# Reading substitutions in a minibinder against a Flexistipes nucleotidyltransferase domain protein

The target, a nucleotidyltransferase domain-containing protein from Flexistipes sinusarabici: MQVCLTKIIFKNNTNFLQKKLIDKDSSVENFLNNNIAIKRENKLSKELNRWIKILIKEYNPKEIILYGSLAKKNVSNWSDIDLVIIKETEKTFFERLREVLLLLDPKVGSDITVYTPEEFSELCRNNLFFQEEVLKNGVKLYERER

The starting design, a minibinder of 91 residues: MNMPFKIKFGKTEDFEMIYNLIGIEGNKEYVVALAVDKDGKGYAFPFEKLKGEEVELEDLEKIIPIENLANFSLEEILDLLEELFEKYFGQ

This is the structural model for those sequences.
């Protein structure tokens, strides 16, 4: 872990599981590790579905894009939901974040950004991280017709 | 305050709760972090970094105790993030 201020760690559960593996059966250890990752992915997916419903109904965005580990199906116990939201608005960047966070009341960690269509278009042309992580490896979850 | 922002939040090894408000200007990032440790004590960490740079807690110059942060609502957290961002990085 490189930046402790920005990285999410849930220490207690990993220590407990290791103490309970008295038998060194590797198939049991693999089952437990896979089960933890599957549970995390299900939790993130359930929370993401709740967010999409709220955003479509109450925020009316133009587009919602999932990126990061959940979009790549590479979920670990510490994975979060990473979203880009495209919305026509005259509000400042912080005002947009405030609106979205208060609407969603997130129950899992996340990385959330809101862009206008114009800002999004510019990032698509000029930003390498955005091109690779959002455009290439992201998953479009919603796009409004018109 | 019309620079691009993002917010990143969750839990870490050291903190039960952390919110990072990150203002982006070119290759530079301006950060206000609000965090509650495992004992329930609250802190604010304003700092600057380069994009992609990793910052260690022990290298931070400013650590600001925040009374009752563990009991703040999301609205209060967002208000405080904005206030501190303007205080330390506003023009």
């Amino acid at each position: 872990m490189q930046v402790c201020l920005t990285k999410i760690i849930f220490k207690n559960n990993t220590n407990f599981l290791q103490k309970k593996l008295i038998d060194k059966d590797s198939s049991v250890e693999n089952f437990l590790n896979n089960n933890i990752a599957i549970k995390r992915e299900n939790k993130l997916s359930k929370e993401l579905n709740r967010w999409i419903k709220i955003l479509i109904k109450e925020y009316n965005p133009k587009e919602i894009i999932l990126y990061g580990s959940l979009a790549k199906k590479n979920v670990s116990n510490w994975s979060d939901i990473d979203l880009v939201i495209i919305k026509e608005t005259e509000k400042t960047f912080f005002e947009r974040l405030r609106e979205v966070l208060l609407l969603l009341d997130p129950k899992v960690g996340s990385d959330i950004t809101v862009y206008t269509p114009e800002e999004f278009s510019e990032l698509c042309r000029n930003n390498l991280f955005f091109q690779e992580e959002v455009l290439k490896n992201g998953v479009k979850l919603y796009e409004r017709e018109r | 305050m019309n620079m691009p922002f993002k917010i990143k939040f969750g839990k870490t090894e050291d903190f039960e709760m952390i919110y990072n408000l990150i203002g982006i200007e070119g290759n530079k990032e301006y950060v206000v972090a609000l965090a509650v440790d495992k004992d329930g004590k609250g802190y604010a960490f304003p700092f600057e970094k380069l994009k992609g740079e990793e910052v260690e807690l022990e290298d931070l110059e400013k650590i600001i105790p925040i009374e009752n942060l563990a009991n703040f609502s999301l609205e209060e957290i967002l208000d405080l993030l904005e206030e501190l961002f303007e205080k330390y990085f506003g023009q």

The site combined a target strand (S110 to T113), a helical face (F93, F94, L97, R98, L101 and L102) and loops around L5 and P106. Below, target residues are always labelled as such, and all others belong to the binder. Every structure and binding effect described here was computed, not measured.

In the starting design, I7 and F9 in the first strand made backbone hydrogen bonds with target I112 and S110, while K6 formed a salt bridge with target D111. P4, F5, I7, L21, L74, L78 and E82 covered the helical face, where E75 and D79 paired with target R98. F45, F47, L57 and L60 gathered around target L5. This design served as the initial running best.

## The N-terminal loop and the helical face

F15H/F47L left predicted affinity about the same. Position 15 had no lasting contact with either side chain, while the smaller leucine at 47 gave up the phenylalanine's contact with target L5, and the pose shifted. That contact appeared dispensable, but neither substitution was kept.

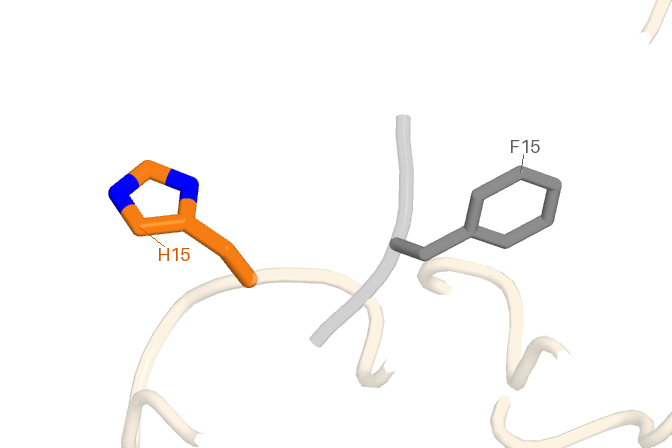
F15H, with the old binder laid onto the new pose and no target residue near enough to draw; close-ups show old side chains in gray, new ones in orange and target residues in blue. Throughout, dashed lines are the polar contacts of just the one model drawn; the discussion ignores those that don't recur across predictions.

F5L/E13W/L74Y/L78A gave a large predicted loss. F5 had rested on target F93, L74 and L78 had covered target L101 and L102, and E13 had only grazed target K11. The variant could not be placed reliably, so its contacts were unknown. Reshaping three hydrophobic side chains at once plausibly spoiled the fit against the helical face.

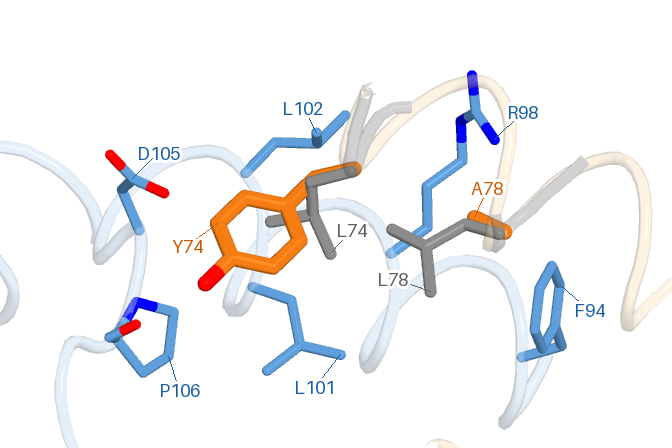
L74Y/L78A, with the variant laid onto the earlier pose, beside target F94, R98, L101 and L102.

## The paired strands and target F94

K6R/F9Y/I24E/K51A produced a large predicted gain and became the running best. R6 kept the salt bridge with target D111 and the contact with target T113, and also packed against the aspartate, as arginine's broad, flat end allows. Y9 preserved the backbone bond to target S110 and stayed on target P106, but traded its other packing for target V108. Tyrosine's polar tip may suit this loop edge.

E24 brushed target Y115, and A51 lost a glancing contact with target N127. The richer contacts at 6 and 9 made them likelier contributors, but the pose shifted and no substitution was isolated.

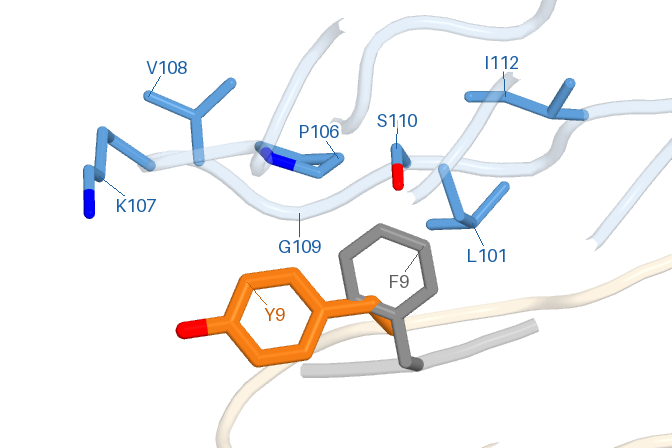
F9Y among target L101, P106, V108, G109 and S110.

I18V/E82N was expected to enhance affinity, and both substitutions joined the running best. Position 18 made no lasting contact before or after, while N82 lay against target F94 as the glutamate had. A neutral amide may be easier to bury beside an aromatic ring than a carboxylate, although V18 could have contributed indirectly. Elsewhere, E75 gained packing against target R98, and L74 lost contact with target L101.

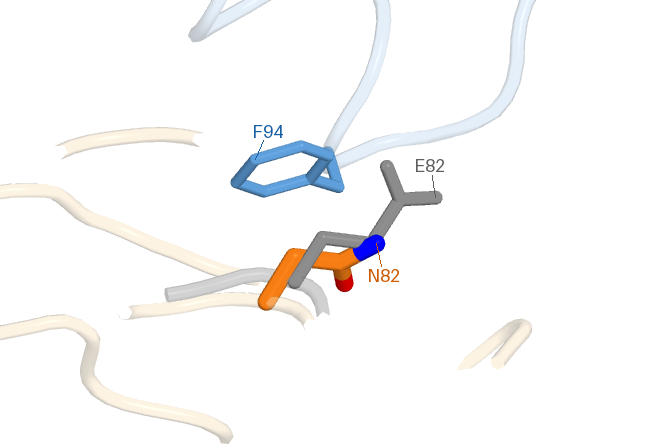
E82N beside target F94.

## The binder's loops and first strand

With L57V/E58N, predicted affinity was essentially unchanged, and the running best stood. In a shifted pose, V57 met target F10 where leucine had met target L5, so one hydrophobic contact may have replaced another. Position 58 had no stable partner in either design.

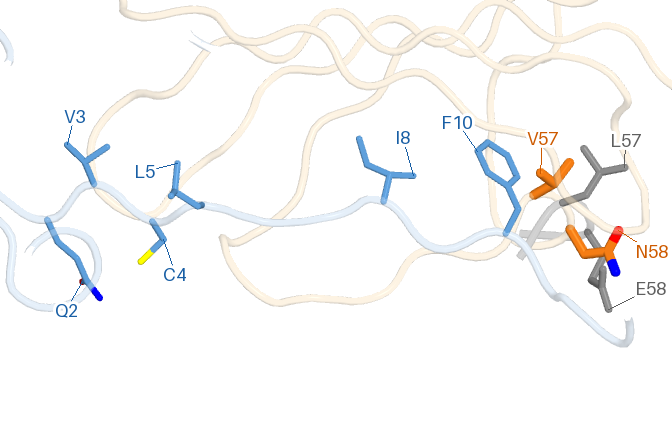
L57V/E58N near target L5, I8 and F10.

E56K/L57I also made no appreciable difference to predicted affinity and was not kept. E56 had skimmed target L5 and T6, and L57 had leaned on target L5. After the pose shifted, neither replacement held a contact, suggesting that this binder loop contributed little.

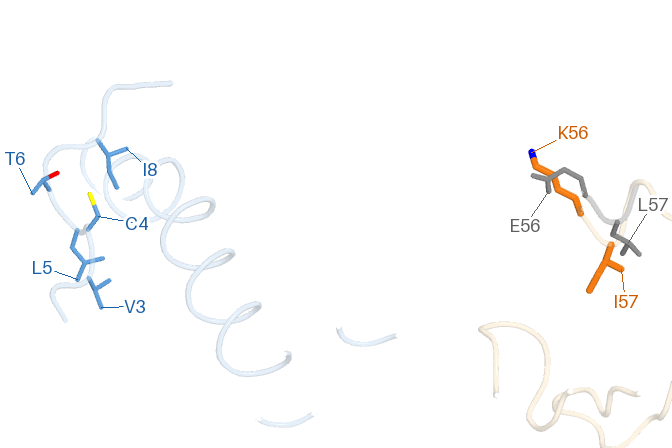
E56K/L57I near target V3, L5, T6 and I8.

K8H/F15W/V18D/E54D brought a predicted loss. K8 had lain against target D111, whereas H8 hydrogen-bonded to target Q2 and the backbone of target S110. F15, which touched target L5 in the running best, gave way to a tryptophan on target T6, and the new aspartates made only faint contacts in the shifted pose. Removing a positive charge near target D111, or putting a charge at hydrophobic position 18, may have outweighed the new bonds.

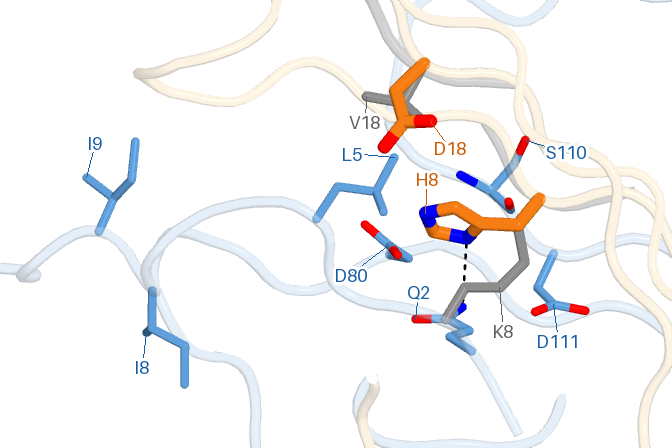
K8H/V18D with target Q2, L5, S110 and D111.

R6K/K8I/M17L/N82E was expected to reduce affinity sharply. K6 failed to retain the salt bridge with target D111, and I8 left that aspartate for target F10. Position 17 remained without a partner, and E82 still met target F94. As the pose shifted, I7 lost its backbone bond to target I112, L74 its contact with target D105, and E75 its packing against target R98. Looser strand pairing and the restored charge at 82 were both plausible causes.

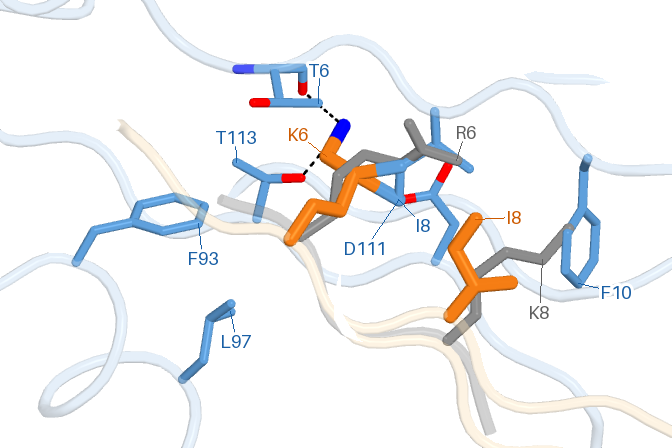
R6K/K8I with target F10, L97, D111 and T113.

For D14L/N82E, the predicted loss was large. Position 14 merely exchanged a faint contact with target T6 for one with target V3. E82 stayed on target F94, but the pose shifted, L74 regained target L101, and E75 again lost its packing against target R98. This reversed the contact changes seen with I18V/E82N and pointed toward a preference for asparagine over glutamate, though D14L could not be excluded.

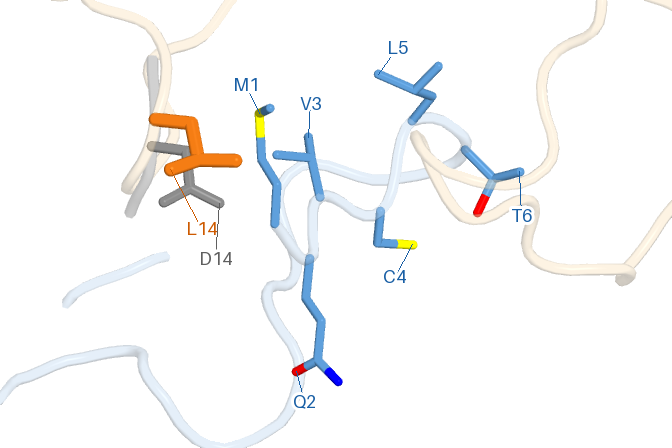
D14L beside target residues M1 to T6.

P4I/G10K/F15Y/E54R was predicted to bind about as well as the running best and was not carried forward. I4 kept target F93 and added target Y115, K10 only grazed target G109 as glycine had, Y15 let go of target L5, and position 54 remained free. In the shifted pose, F5 gained a backbone hydrogen bond to target T113 but lost target F94. These changes may have offset one another.

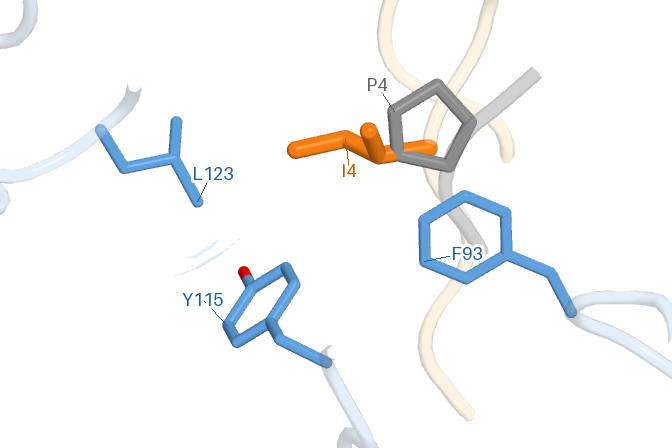
P4I with target F93, Y115 and L123.

## The binder's helix and neighbouring strands

K49Y/L74V led to a predicted loss. L74 had reached target L102 and D105, whereas the shorter valine reached only the leucine. The pose shifted, Y49 found target L5, and E56 formed a salt bridge with target K11, yet these additions did not compensate. Valine's reduced reach and poorer suitability for helices offered one explanation.

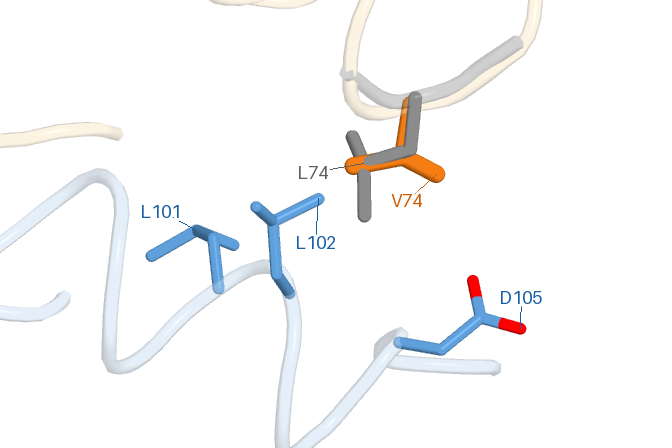
L74V facing target L101, L102 and D105.

F15L/E53K/E54R/L74Y was expected to reduce affinity greatly. The binder adopted a different pose, with Y74 against target F93, Y115 and E119 instead of target L102 and D105. L15 lost target L5, K53 found no partner, and R54 only brushed target F16 and W78. Both variants containing L74Y fared badly, suggesting that the ring fitted poorly in leucine's place, although each carried other substitutions, here including two charge reversals.

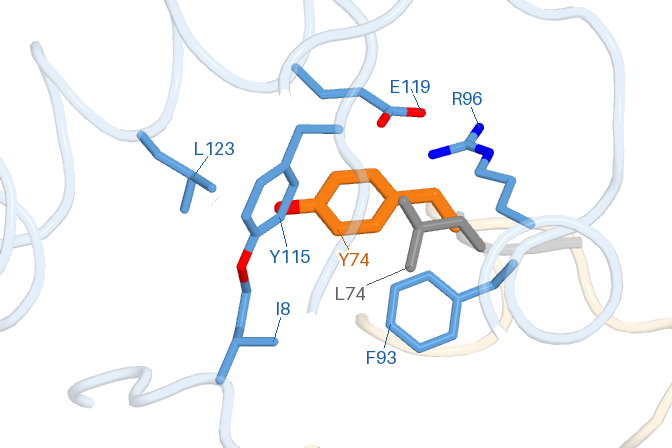
L74Y, with the old binder laid onto the new pose, near target F93, Y115 and E119.

R6K/I7A/Y9R/N82D resulted in a large predicted loss. I7 had packed against target L97 and L101 and bonded to the backbone of target I112, but alanine scarcely reached them in the shifted pose. K6 lost the salt bridge. R9 kept the backbone bond to target S110, but replaced aromatic packing with a hydrogen bond to the backbone of target P106. D82 remained on target F94, while E75 lost its packing against target R98, as it had with glutamate at 82. Several of these changes probably added up.

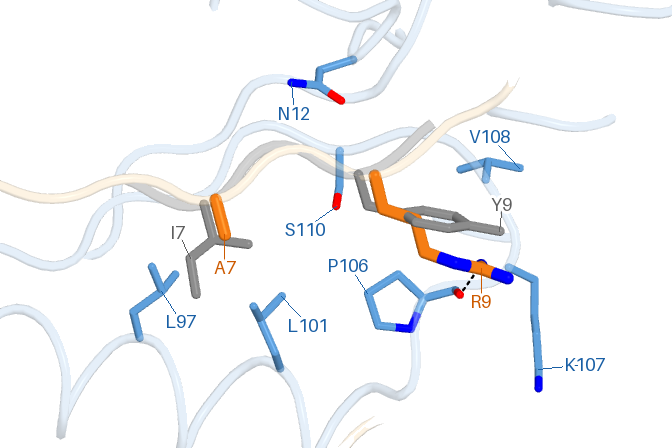
I7A/Y9R with target L97, L101, P106, V108 and S110.

F5Y/R6W/I7V/L21D carried a large predicted loss. No dependable pose emerged, leaving only the old contacts to interpret: F5 on target F93 and F94, R6 on target D111, I7 on target L97 and L101, and L21 on target F94. Tryptophan could not supply a salt bridge, and aspartate put a charge where leucine had met an aromatic ring, so either could have contributed.

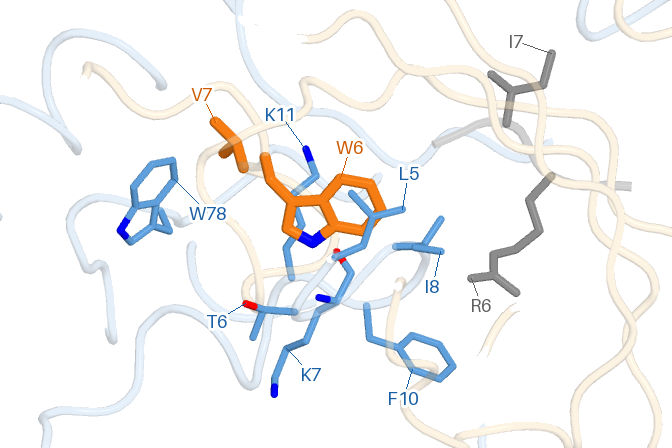
R6W/I7V, with the variant laid onto the earlier pose, near target L5, I8, F10 and W78.

L74I/E75M was expected to reduce affinity substantially. E75 had both packed against target R98 and paired with its charge, whereas neutral M75 turned to target L102. I74 kept only a marginal contact with that leucine and lost target D105. In the shifted pose, L78 also lost target L102, although Y9 gained target G109. The missing salt bridge and the disturbed leucine packing were both likely costs.

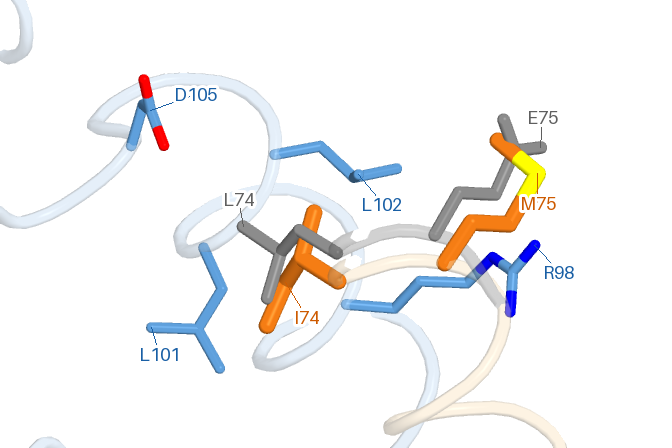
L74I/E75M facing target R98, L101, L102 and D105.

L21V/E58K gave a predicted loss. V21 still touched target F94, which I7 now also reached in a shifted pose, and position 58 still lacked a partner. The contacts did not explain the result, though valine may have covered the ring less fully than leucine.

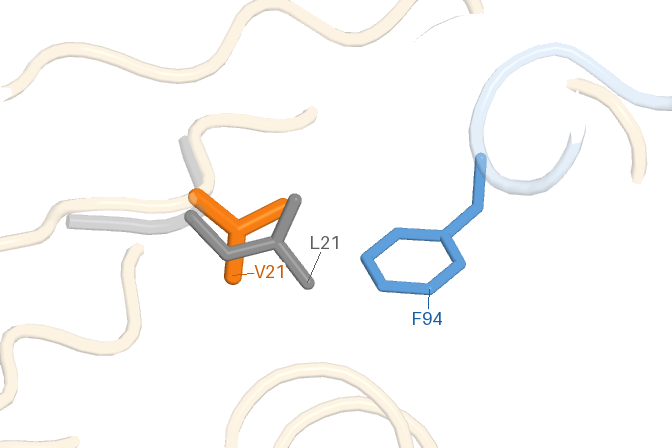
L21V beside target F94.

## The edges of the site

For L57V/N82V, a loss of affinity was predicted. Position 57 moved from target L5 to target I8, and V82 stayed on target F94. With the shift in pose, F5 lost target F94 and L74 lost target D105. Because L57V had been tolerated alongside E58N, N82V was the likelier cause, suggesting that position 82 needed more than an absence of charge.

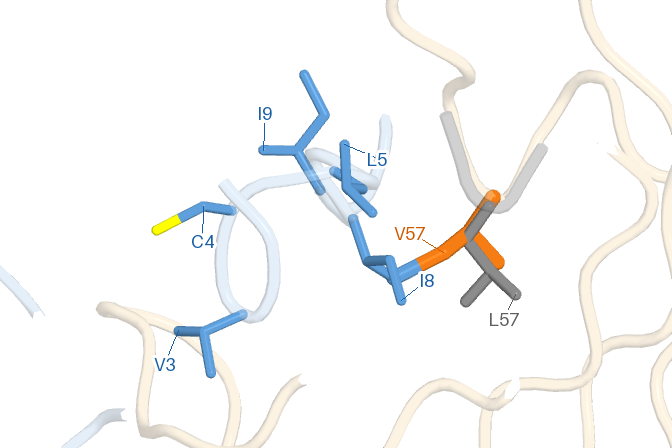
L57V near target L5, I8 and I9.

K8E/Y9E/E24A/E54Y showed a large predicted loss. E8 lost the lysine's contact with target D111, and E9 lost both the packing against target P106 and V108 and the backbone bond to target S110. Positions 24 and 54 had no lasting contacts in either design, while L74 left target D105 as the pose shifted. Repulsion from target D111 and removal of the aromatic ring probably helped release this end of the strand.

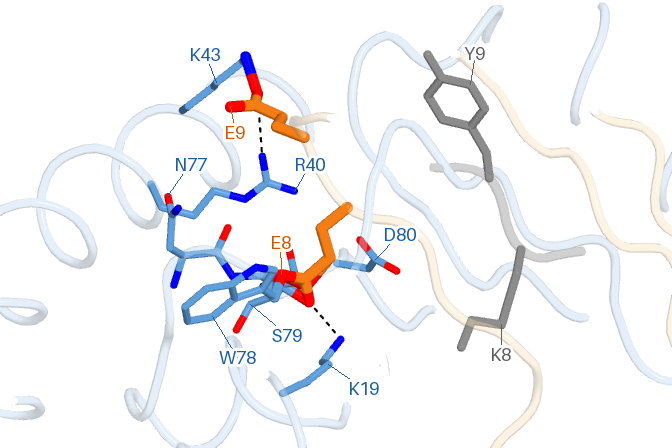
K8E/Y9E, with the old binder laid onto the new pose, near target K19, R40, K43, W78 and D80.

## The whole interface

The best design overall carried K6R/F9Y/I18V/I24E/K51A/E82N. It represented a large predicted gain over the start, and its interface was modelled with confidence.

Its sequence: MNMPFRIKYGKTEDFEMVYNLIGEEGNKEYVVALAVDKDGKGYAFPFEKLAGEEVELEDLEKIIPIENLANFSLEEILDLLNELFEKYFGQ

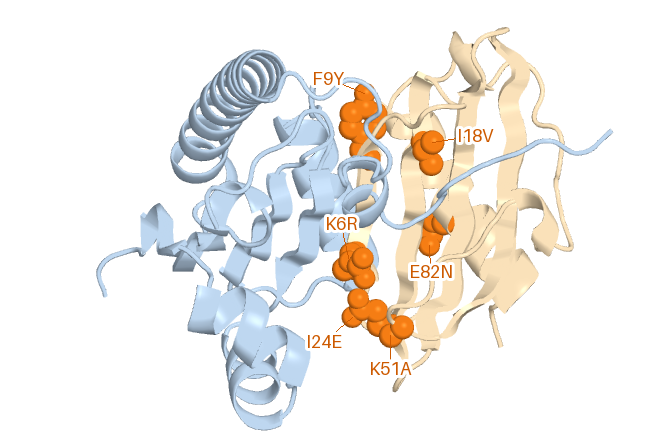
The final complex, with the target in pale blue, the binder in pale orange and side chains that differ from the start as orange spheres.

Since substitutions always came in groups, the preferences at single positions remain inferences. Along the target strand, the predictions favored backbone pairing through positions 7 and 9, with arginine at 6 and lysine at 8 beside target D111, isoleucine at 7 against target L97 and L101, and an aromatic ring at 9 against target P106. Variants that shrank position 7 or put a charge at 9 fared badly.

On the helical face, the predictions favored F5 and L21 over the target's phenylalanines, leucines at 74 and 78 around target L102, and acidic residues at 75 and 79 beside target R98, although 79 was never varied. At 82, asparagine appeared to suit target F94 better than either acid or valine. The loop contacts around target L5 were more forgiving, but changing them brought no predicted gain. Above all, the predictions favored keeping the strand pairing and salt bridges intact, and avoiding smaller, bulkier or charged replacements for the leucines that covered the helical face.